# Editing an antibody against a Streptomyces ANTAR domain protein

The target was an ANTAR domain-containing protein from Streptomyces: MTSEADTTQQLSQHPAPPETSMNTVLRLEDENLQLKEAVRSHAVVDQAIGVILAVGQLTPDQGWDVLRSTSQNTNIKLRHVAELIVDWARTGRLPTEIRSQLEHQLGVDRRRE

The starting antibody Fv, numbered sequentially along each chain: VH: DVQLQESGPSLVKPSQTLSLTCSVTGDSITDDYWSWIRKFPGNRLEYMGFVYDERFTHYNPSLKSRISITRDTSKNQYYLDLNSVTTEDTATYYCANSHGAYWGQGTLVTVSA VL: DIVLTQSPATLSVTPGNSVSLSCRASQSIGKDLHWYQQKSHESPRLLIKYANKLASGIPSRFSGSGSGTDFTLSINSVETEDFGMYFCQQTPYYSYTFGGGTKLEIK

Every structure and effect described here came from computational prediction, not from measurement.

1. The first variant changed light proline 92 to tyrosine, at a CDR-L3 position with no steady target contact. According to the prediction, this made the binder far worse at holding the target, so the starting design remained the running best. No reliable pose emerged. Proline restricts the backbone, and the loop may have depended on that stiffness.

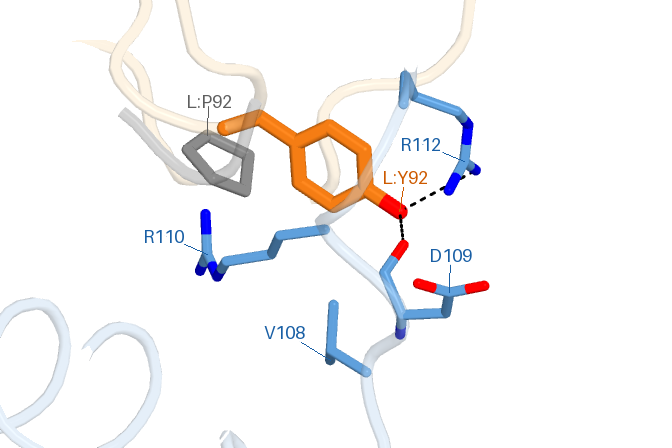
Light proline 92 to tyrosine near target Val108, Asp109, Arg110 and Arg112, with the old side chain gray, the new one orange and target residues blue. In every panel, a dashed line is a polar contact in that particular model; a bond that most other predictions lack is treated as absent in the text.

2. Three edits came together in CDR-H2: heavy phenylalanine 50 to arginine, tyrosine 52 to proline and phenylalanine 56 to valine. All three rings had rested on target Trp64, and between them they also covered target His42, Val45, Ile49, Arg68 and Leu78. The predicted call was far worse, with no dependable placement of the binder. Stripping the aromatic cover from a largely hydrophobic patch was the likely cause, though no single edit could be blamed.

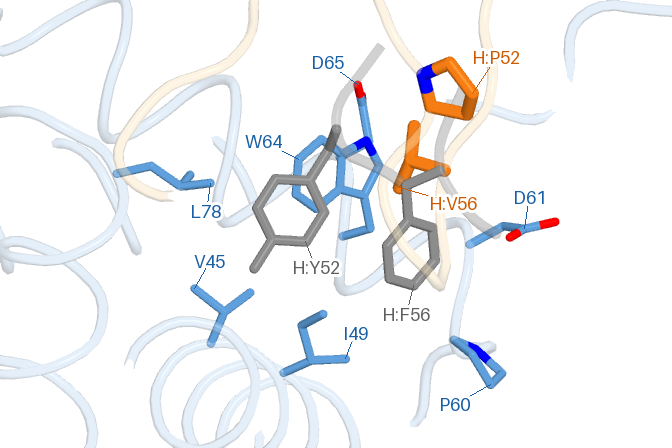
Heavy phenylalanine 56 to valine and tyrosine 52 to proline, laid onto the earlier pose near target Val45, Ile49, Trp64 and Leu78.

3. This variant changed heavy arginine 55 to glutamate, removing a CDR-H2 salt bridge to target Asp46. Checked in silico, it looked like an upgrade and became the running best. Glu55 packed against target His42 and hydrogen-bonded to it, despite the like charge of Asp46 nearby. In CDR-H1, heavy Asp32 picked up target Lys77 and the Leu78 backbone, while heavy Asp31 let go of target Lys77 and Ser41. The histidine bond and this rearrangement may have outweighed the lost bridge.

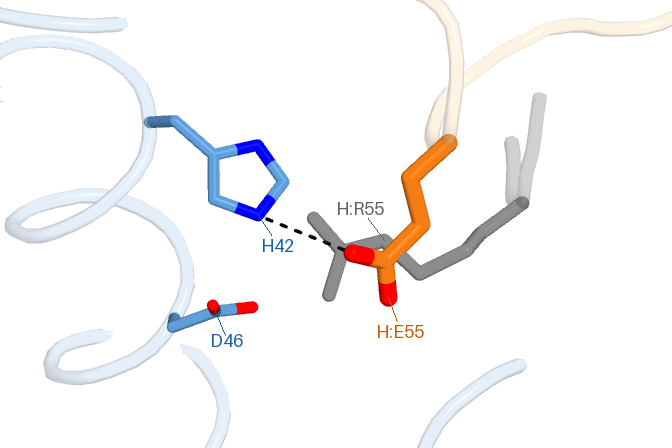
Heavy arginine 55 to glutamate beside target His42 and Asp46.

4. Next came heavy tyrosine 33 to glutamine, light lysine 31 to aspartate and light tyrosine 93 to leucine. Heavy Tyr33 had hydrogen-bonded to target Arg68 and Gln72, light Lys31 had grazed target His104, and light Tyr93 had met target Val108 and the Asp109 backbone. Together, the edits yielded a much looser predicted binder. Gln33 still reached Arg68 and Gln72, Asp31 stayed peripheral, and Leu93 lay against target Asp65 and Val108. Heavy Thr30 and Tyr52 lost some packing, but the contacts did not single out a cause.

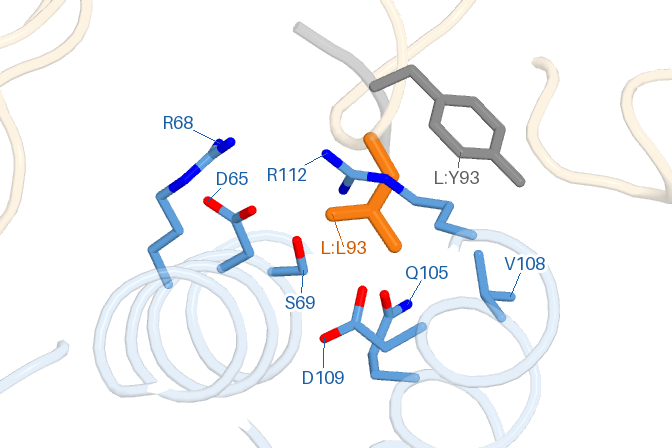
Light tyrosine 93 to leucine among target Asp65, Val108 and Asp109.

5. The edits were heavy phenylalanine 50 to threonine, heavy phenylalanine 56 to leucine and light tyrosine 93 to isoleucine. The phenylalanines had covered target Trp64 and its neighbors, and the tyrosine had touched target Val108 and Asp109. The prediction made this binder much worse at holding the target, and its pose was uncertain. Smaller side chains probably could not replace the broad ring surfaces, although the three effects were not separated.

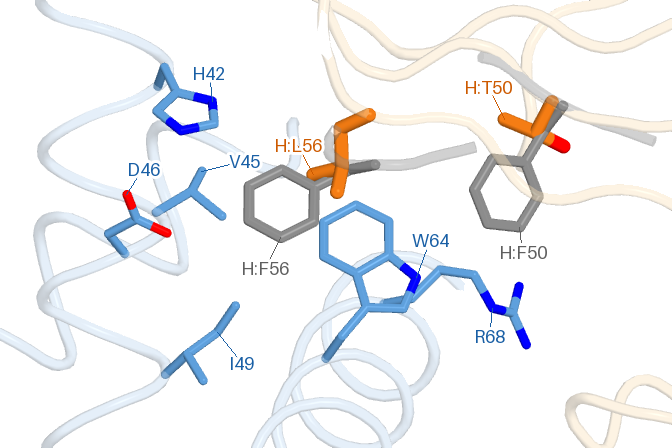
Heavy phenylalanine 56 to leucine and phenylalanine 50 to threonine, laid onto the earlier pose near target Val45, Ile49, Trp64 and Arg68.

6. Changing heavy aspartate 53 to threonine replaced a CDR-H2 residue that both packed against and hydrogen-bonded to target His42. The computed verdict was far worse. Thr53 kept the packing but not the bond, and light Lys49 lost its bond to the target Gln72 backbone. A short carboxylate probably suited the histidine better than a branched, neutral side chain did.

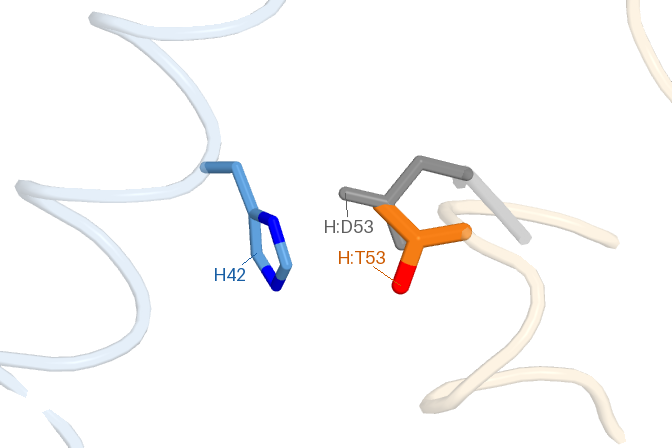
Heavy aspartate 53 to threonine beside target His42.

7. This variant changed light tyrosine 94 to phenylalanine, removing the hydroxyl from a CDR-L3 residue with no stable target contact. In silico, it looked like a downgrade. Phe94 found no partner either, and contacts elsewhere slipped, including heavy Phe50 against target Arg68. Nothing at position 94 itself explained the loss.

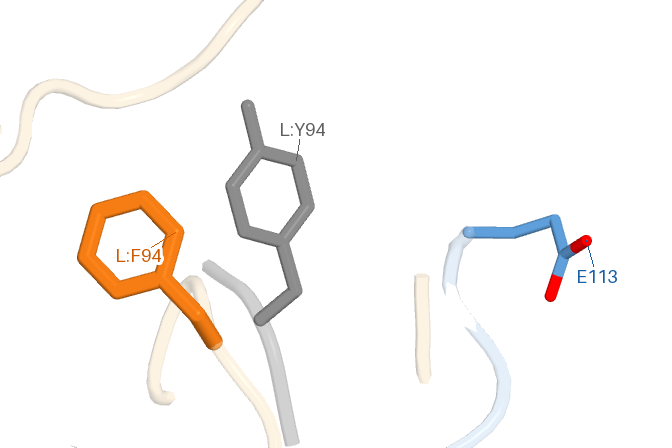
Light tyrosine 94 to phenylalanine, shown with target Glu113.

8. Changing heavy tyrosine 33 to glycine removed the CDR-H1 ring that lay against target Arg68 and hydrogen-bonded to it and to target Gln72. The edit yielded a far looser predicted binder with no settled pose. Glycine offered neither bulk nor a polar tip, and probably left a gap in the interface.

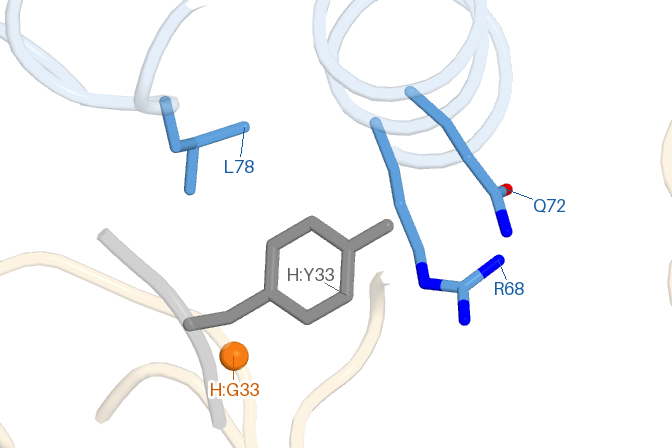
Heavy tyrosine 33 to glycine near target Arg68, Gln72 and Leu78.

9. The edit was heavy aspartate 27 to asparagine, at a CDR-H1 residue salt-bridged to target Lys77. According to the prediction, the binder became far worse at holding the target, and it could not be placed with confidence. Asparagine has nearly the same shape but no charge, which suggested that the charge was what mattered.

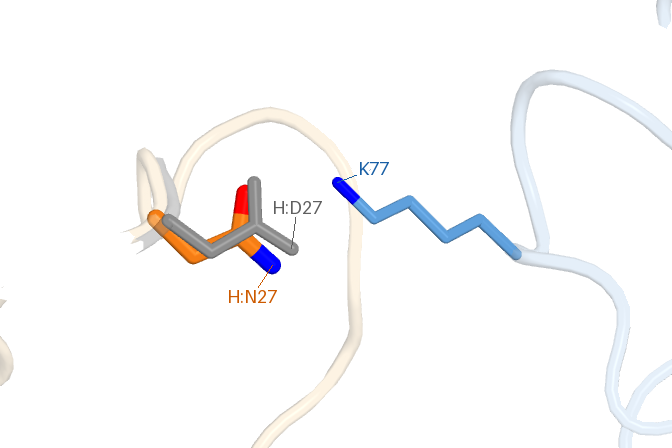
Heavy aspartate 27 to asparagine, laid onto the earlier pose beside target Lys77.

10. This variant changed heavy aspartate 53 to histidine, again replacing a hydrogen-bond partner of target His42. The predicted call was far worse, and no trustworthy pose was found. As with threonine, the carboxylate was gone, and the larger ring may also have crowded the target's histidine.

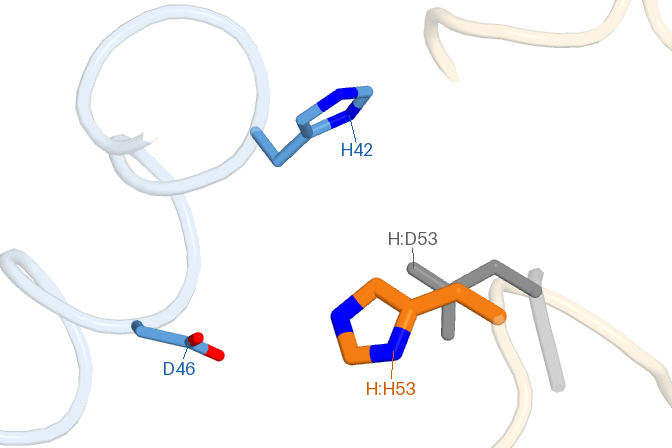
Heavy aspartate 53 to histidine near target His42 and Asp46.

11. Changing light proline 92 to aspartate altered a residue that, in the running best, only brushed target Ser69 and Val108. Checked in silico, it looked like a large downgrade. Asp92 formed salt bridges with target Arg111 and Arg112, but heavy Tyr33 lost its bond to target Arg68, and light Asp32 lost its bonds to target His104 and Gln105. New charge pairs at the target's tail apparently did not make up for disturbing established contacts.

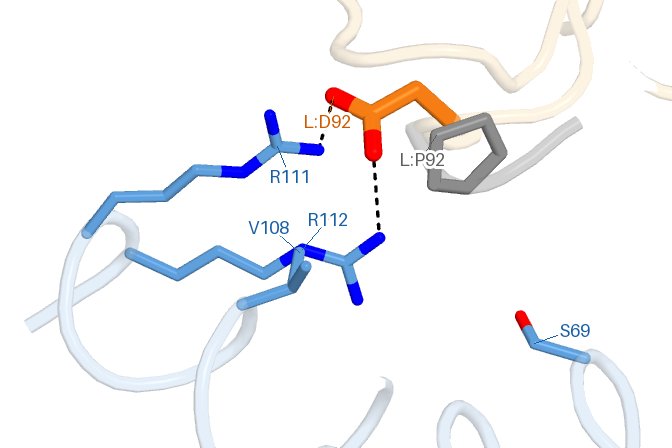
Light proline 92 to aspartate among target Ser69, Val108, Arg111 and Arg112.

12. The next edit, light proline 92 to lysine, put the opposite charge at that lightly touching position. It yielded a looser predicted binder. Lys92 merely grazed target Arg68, the heavy Tyr33 bond to Arg68 vanished again, and heavy Tyr52 came off target Trp64. With aromatic, acidic and basic replacements all losing, proline's role was probably to shape the loop.

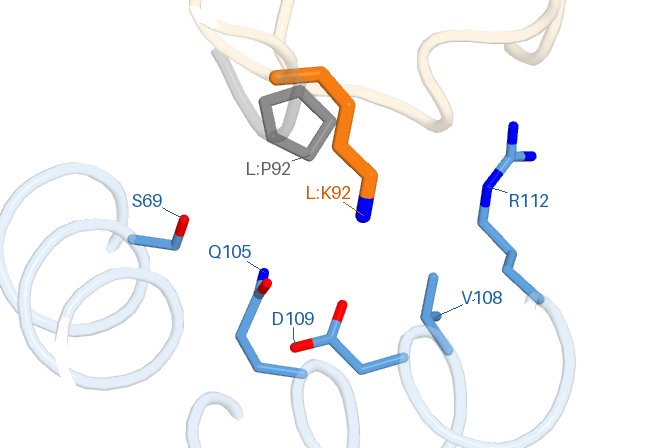
Light proline 92 to lysine near target Ser69, Gln105 and Val108.

13. This variant combined heavy aspartate 27 to tyrosine, phenylalanine 50 to isoleucine and tyrosine 52 to leucine. Asp27 had paired with target Lys77, Phe50 had covered target Trp64 and Arg68, and Tyr52 had bonded to target Ser41 while contacting Val45, Trp64 and Leu78. The prediction left the binder much worse at holding the target, without a credible pose. Losing the charge at 27 had been very costly by itself, so this said little about the two rings.

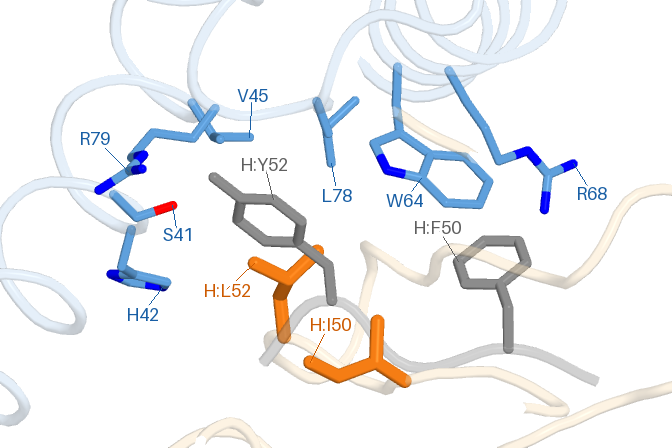
Heavy tyrosine 52 to leucine and phenylalanine 50 to isoleucine near target Ser41, Val45, Trp64, Arg68 and Leu78.

14. Changing heavy phenylalanine 56 to tyrosine added a hydroxyl to the ring that sat against target His42, Val45, Ile49 and Trp64. The computed verdict was better, and this became the running best. Tyr56 kept all that packing and hydrogen-bonded to target Asp46. Serving an acid at the edge of the hydrophobic patch likely outweighed losses elsewhere, such as light Tyr93 leaving target Val108.

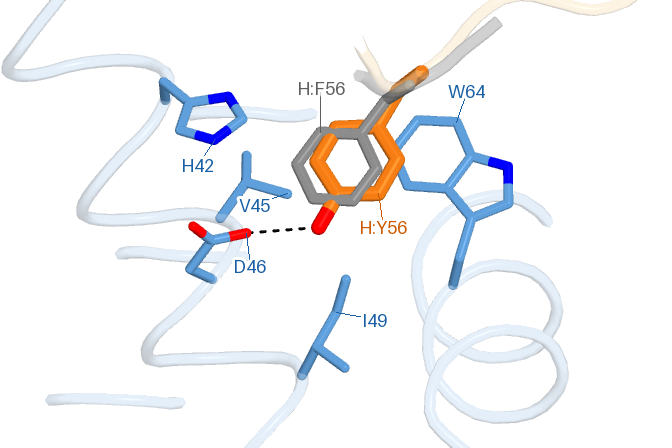
Heavy phenylalanine 56 to tyrosine among target His42, Val45, Asp46, Ile49 and Trp64.

15. The edits were heavy aspartate 53 to asparagine, heavy histidine 99 to tyrosine and light tyrosine 50 to aspartate. Heavy Asp53 had held target His42, heavy His99 in CDR-H3 had bonded to target Ser71 and the Ile76 backbone, and light Tyr50 had leaned on target Asn73 and Gln101. In silico, the set looked like a downgrade. Asn53 kept a bond to His42, and Asp50 bonded to Asn73 and Gln101. Tyr99 packed against target Gln72, Asn75 and Ile76 without the histidine's hydrogen bonds, a plausible but unisolated cause.

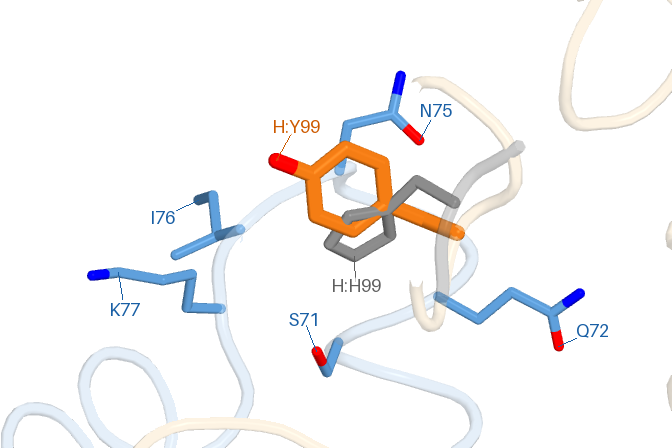
Heavy histidine 99 to tyrosine near target Ser71, Gln72, Asn75 and Ile76.

16. Changing light tyrosine 94 to arginine replaced a ring that now skimmed target Trp64 and Asp65. The edit yielded a binder predicted to be about equivalent to the running best, and it was not kept. Arg94 made a salt bridge with Asp65, while light Thr91 lost its packing on target Gln72. The gains and losses may simply have canceled.

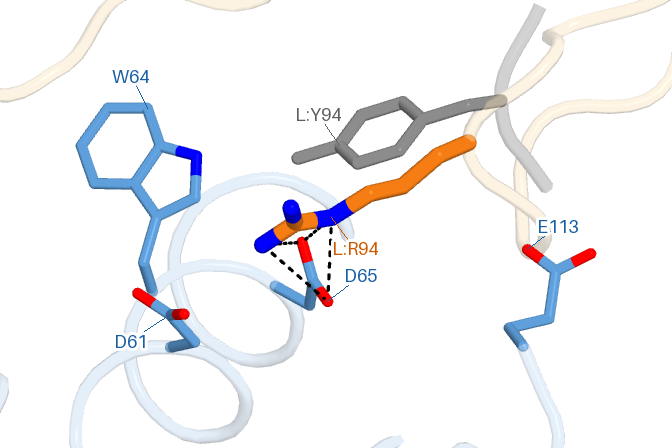
Light tyrosine 94 to arginine near target Asp61, Trp64 and Asp65.

17. This variant combined light lysine 53 to arginine, tyrosine 93 to threonine and tyrosine 94 to arginine. Lys53 in CDR-L2 had paired with target Glu97, Tyr93 had no lasting contact, and Tyr94 had skimmed target Trp64 and Asp65. According to the prediction, the trio made the binder better at holding the target, and it became the running best. Arg53 kept Glu97 and added a bond to the target Asn73 backbone, while Thr93 just brushed target Arg68. Arg94 now bridged both target Asp61 and Asp65, despite lying against the like-charged Arg68. Arg94 alone had made no difference, so the gain belonged to the combination, perhaps because the smaller Thr93 let it settle differently.

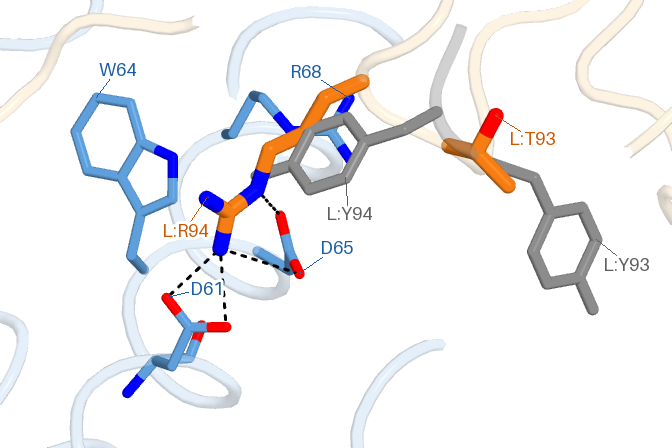
Light tyrosine 94 to arginine and tyrosine 93 to threonine near target Asp61, Trp64, Asp65 and Arg68.

18. Changing light arginine 94 to histidine replaced the residue bridging target Asp61 and Asp65. The predicted call was worse, and the edit was dropped. His94 made no steady target contact. Shorter and mostly uncharged, it probably could not engage the acidic pair, which suggested that arginine did contribute in this setting.

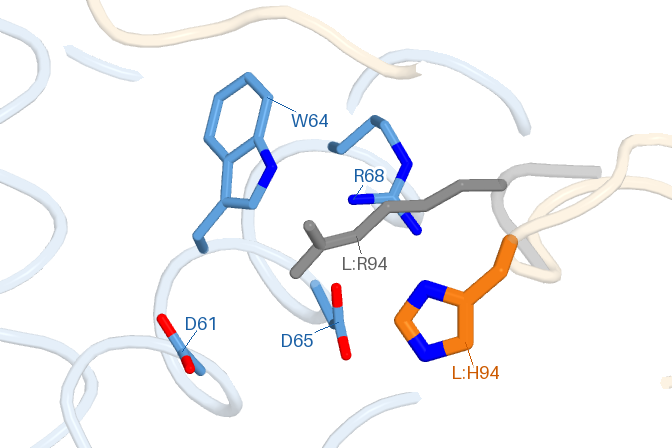
Light arginine 94 to histidine near target Asp61, Trp64, Asp65 and Arg68.

The overall best was variant 17, which had a confidently modelled interface and was predicted to be far better than the start. It carried heavy Glu55 and Tyr56 with light Arg53, Thr93 and Arg94.

Its sequence was: VH: DVQLQESGPSLVKPSQTLSLTCSVTGDSITDDYWSWIRKFPGNRLEYMGFVYDEEYTHYNPSLKSRISITRDTSKNQYYLDLNSVTTEDTATYYCANSHGAYWGQGTLVTVSA VL: DIVLTQSPATLSVTPGNSVSLSCRASQSIGKDLHWYQQKSHESPRLLIKYANRLASGIPSRFSGSGSGTDFTLSINSVETEDFGMYFCQQTPTRSYTFGGGTKLEIK

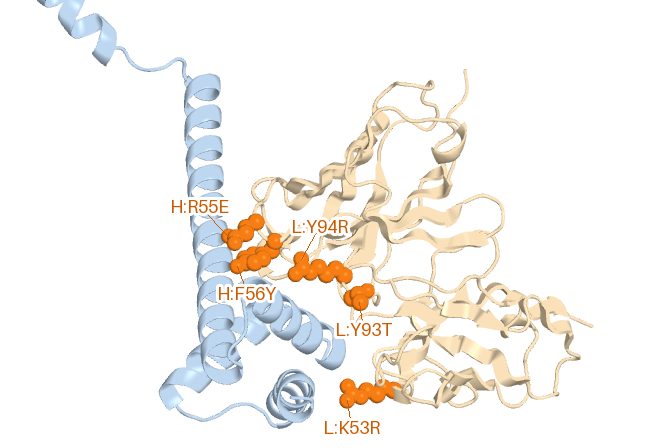
The whole final complex, with the target pale blue, the binder pale orange and side chains that differ from the start as orange spheres.

For this target, the predictions favored aromatic cover over the patch formed by its Val45, Ile49, Trp64, Arg68 and Leu78. Heavy Tyr33, Phe50, Tyr52 and Tyr56 supplied it, with the hydroxyl at 56 reaching target Asp46. Every variant that removed one of these rings lost badly, although only position 33 lost its ring in a single edit.

Around that patch, the predictions favored acids at heavy 27 for target Lys77 and at heavy 53 and 55 for target His42. On the light chain they favored arginine at 53 for target Glu97 and at 94 for target Asp61 and Asp65, as a set with Thr93. Heavy His99 anchored the target stretch from Ser71 to Ile76 through hydrogen bonds and packing.

The predictions went against neutralizing heavy Asp27 or Asp53, shrinking the heavy-chain rings and replacing light Pro92, which mattered despite its sparse contacts. A new salt bridge did not guarantee a better predicted binder when established contacts were lost along the way.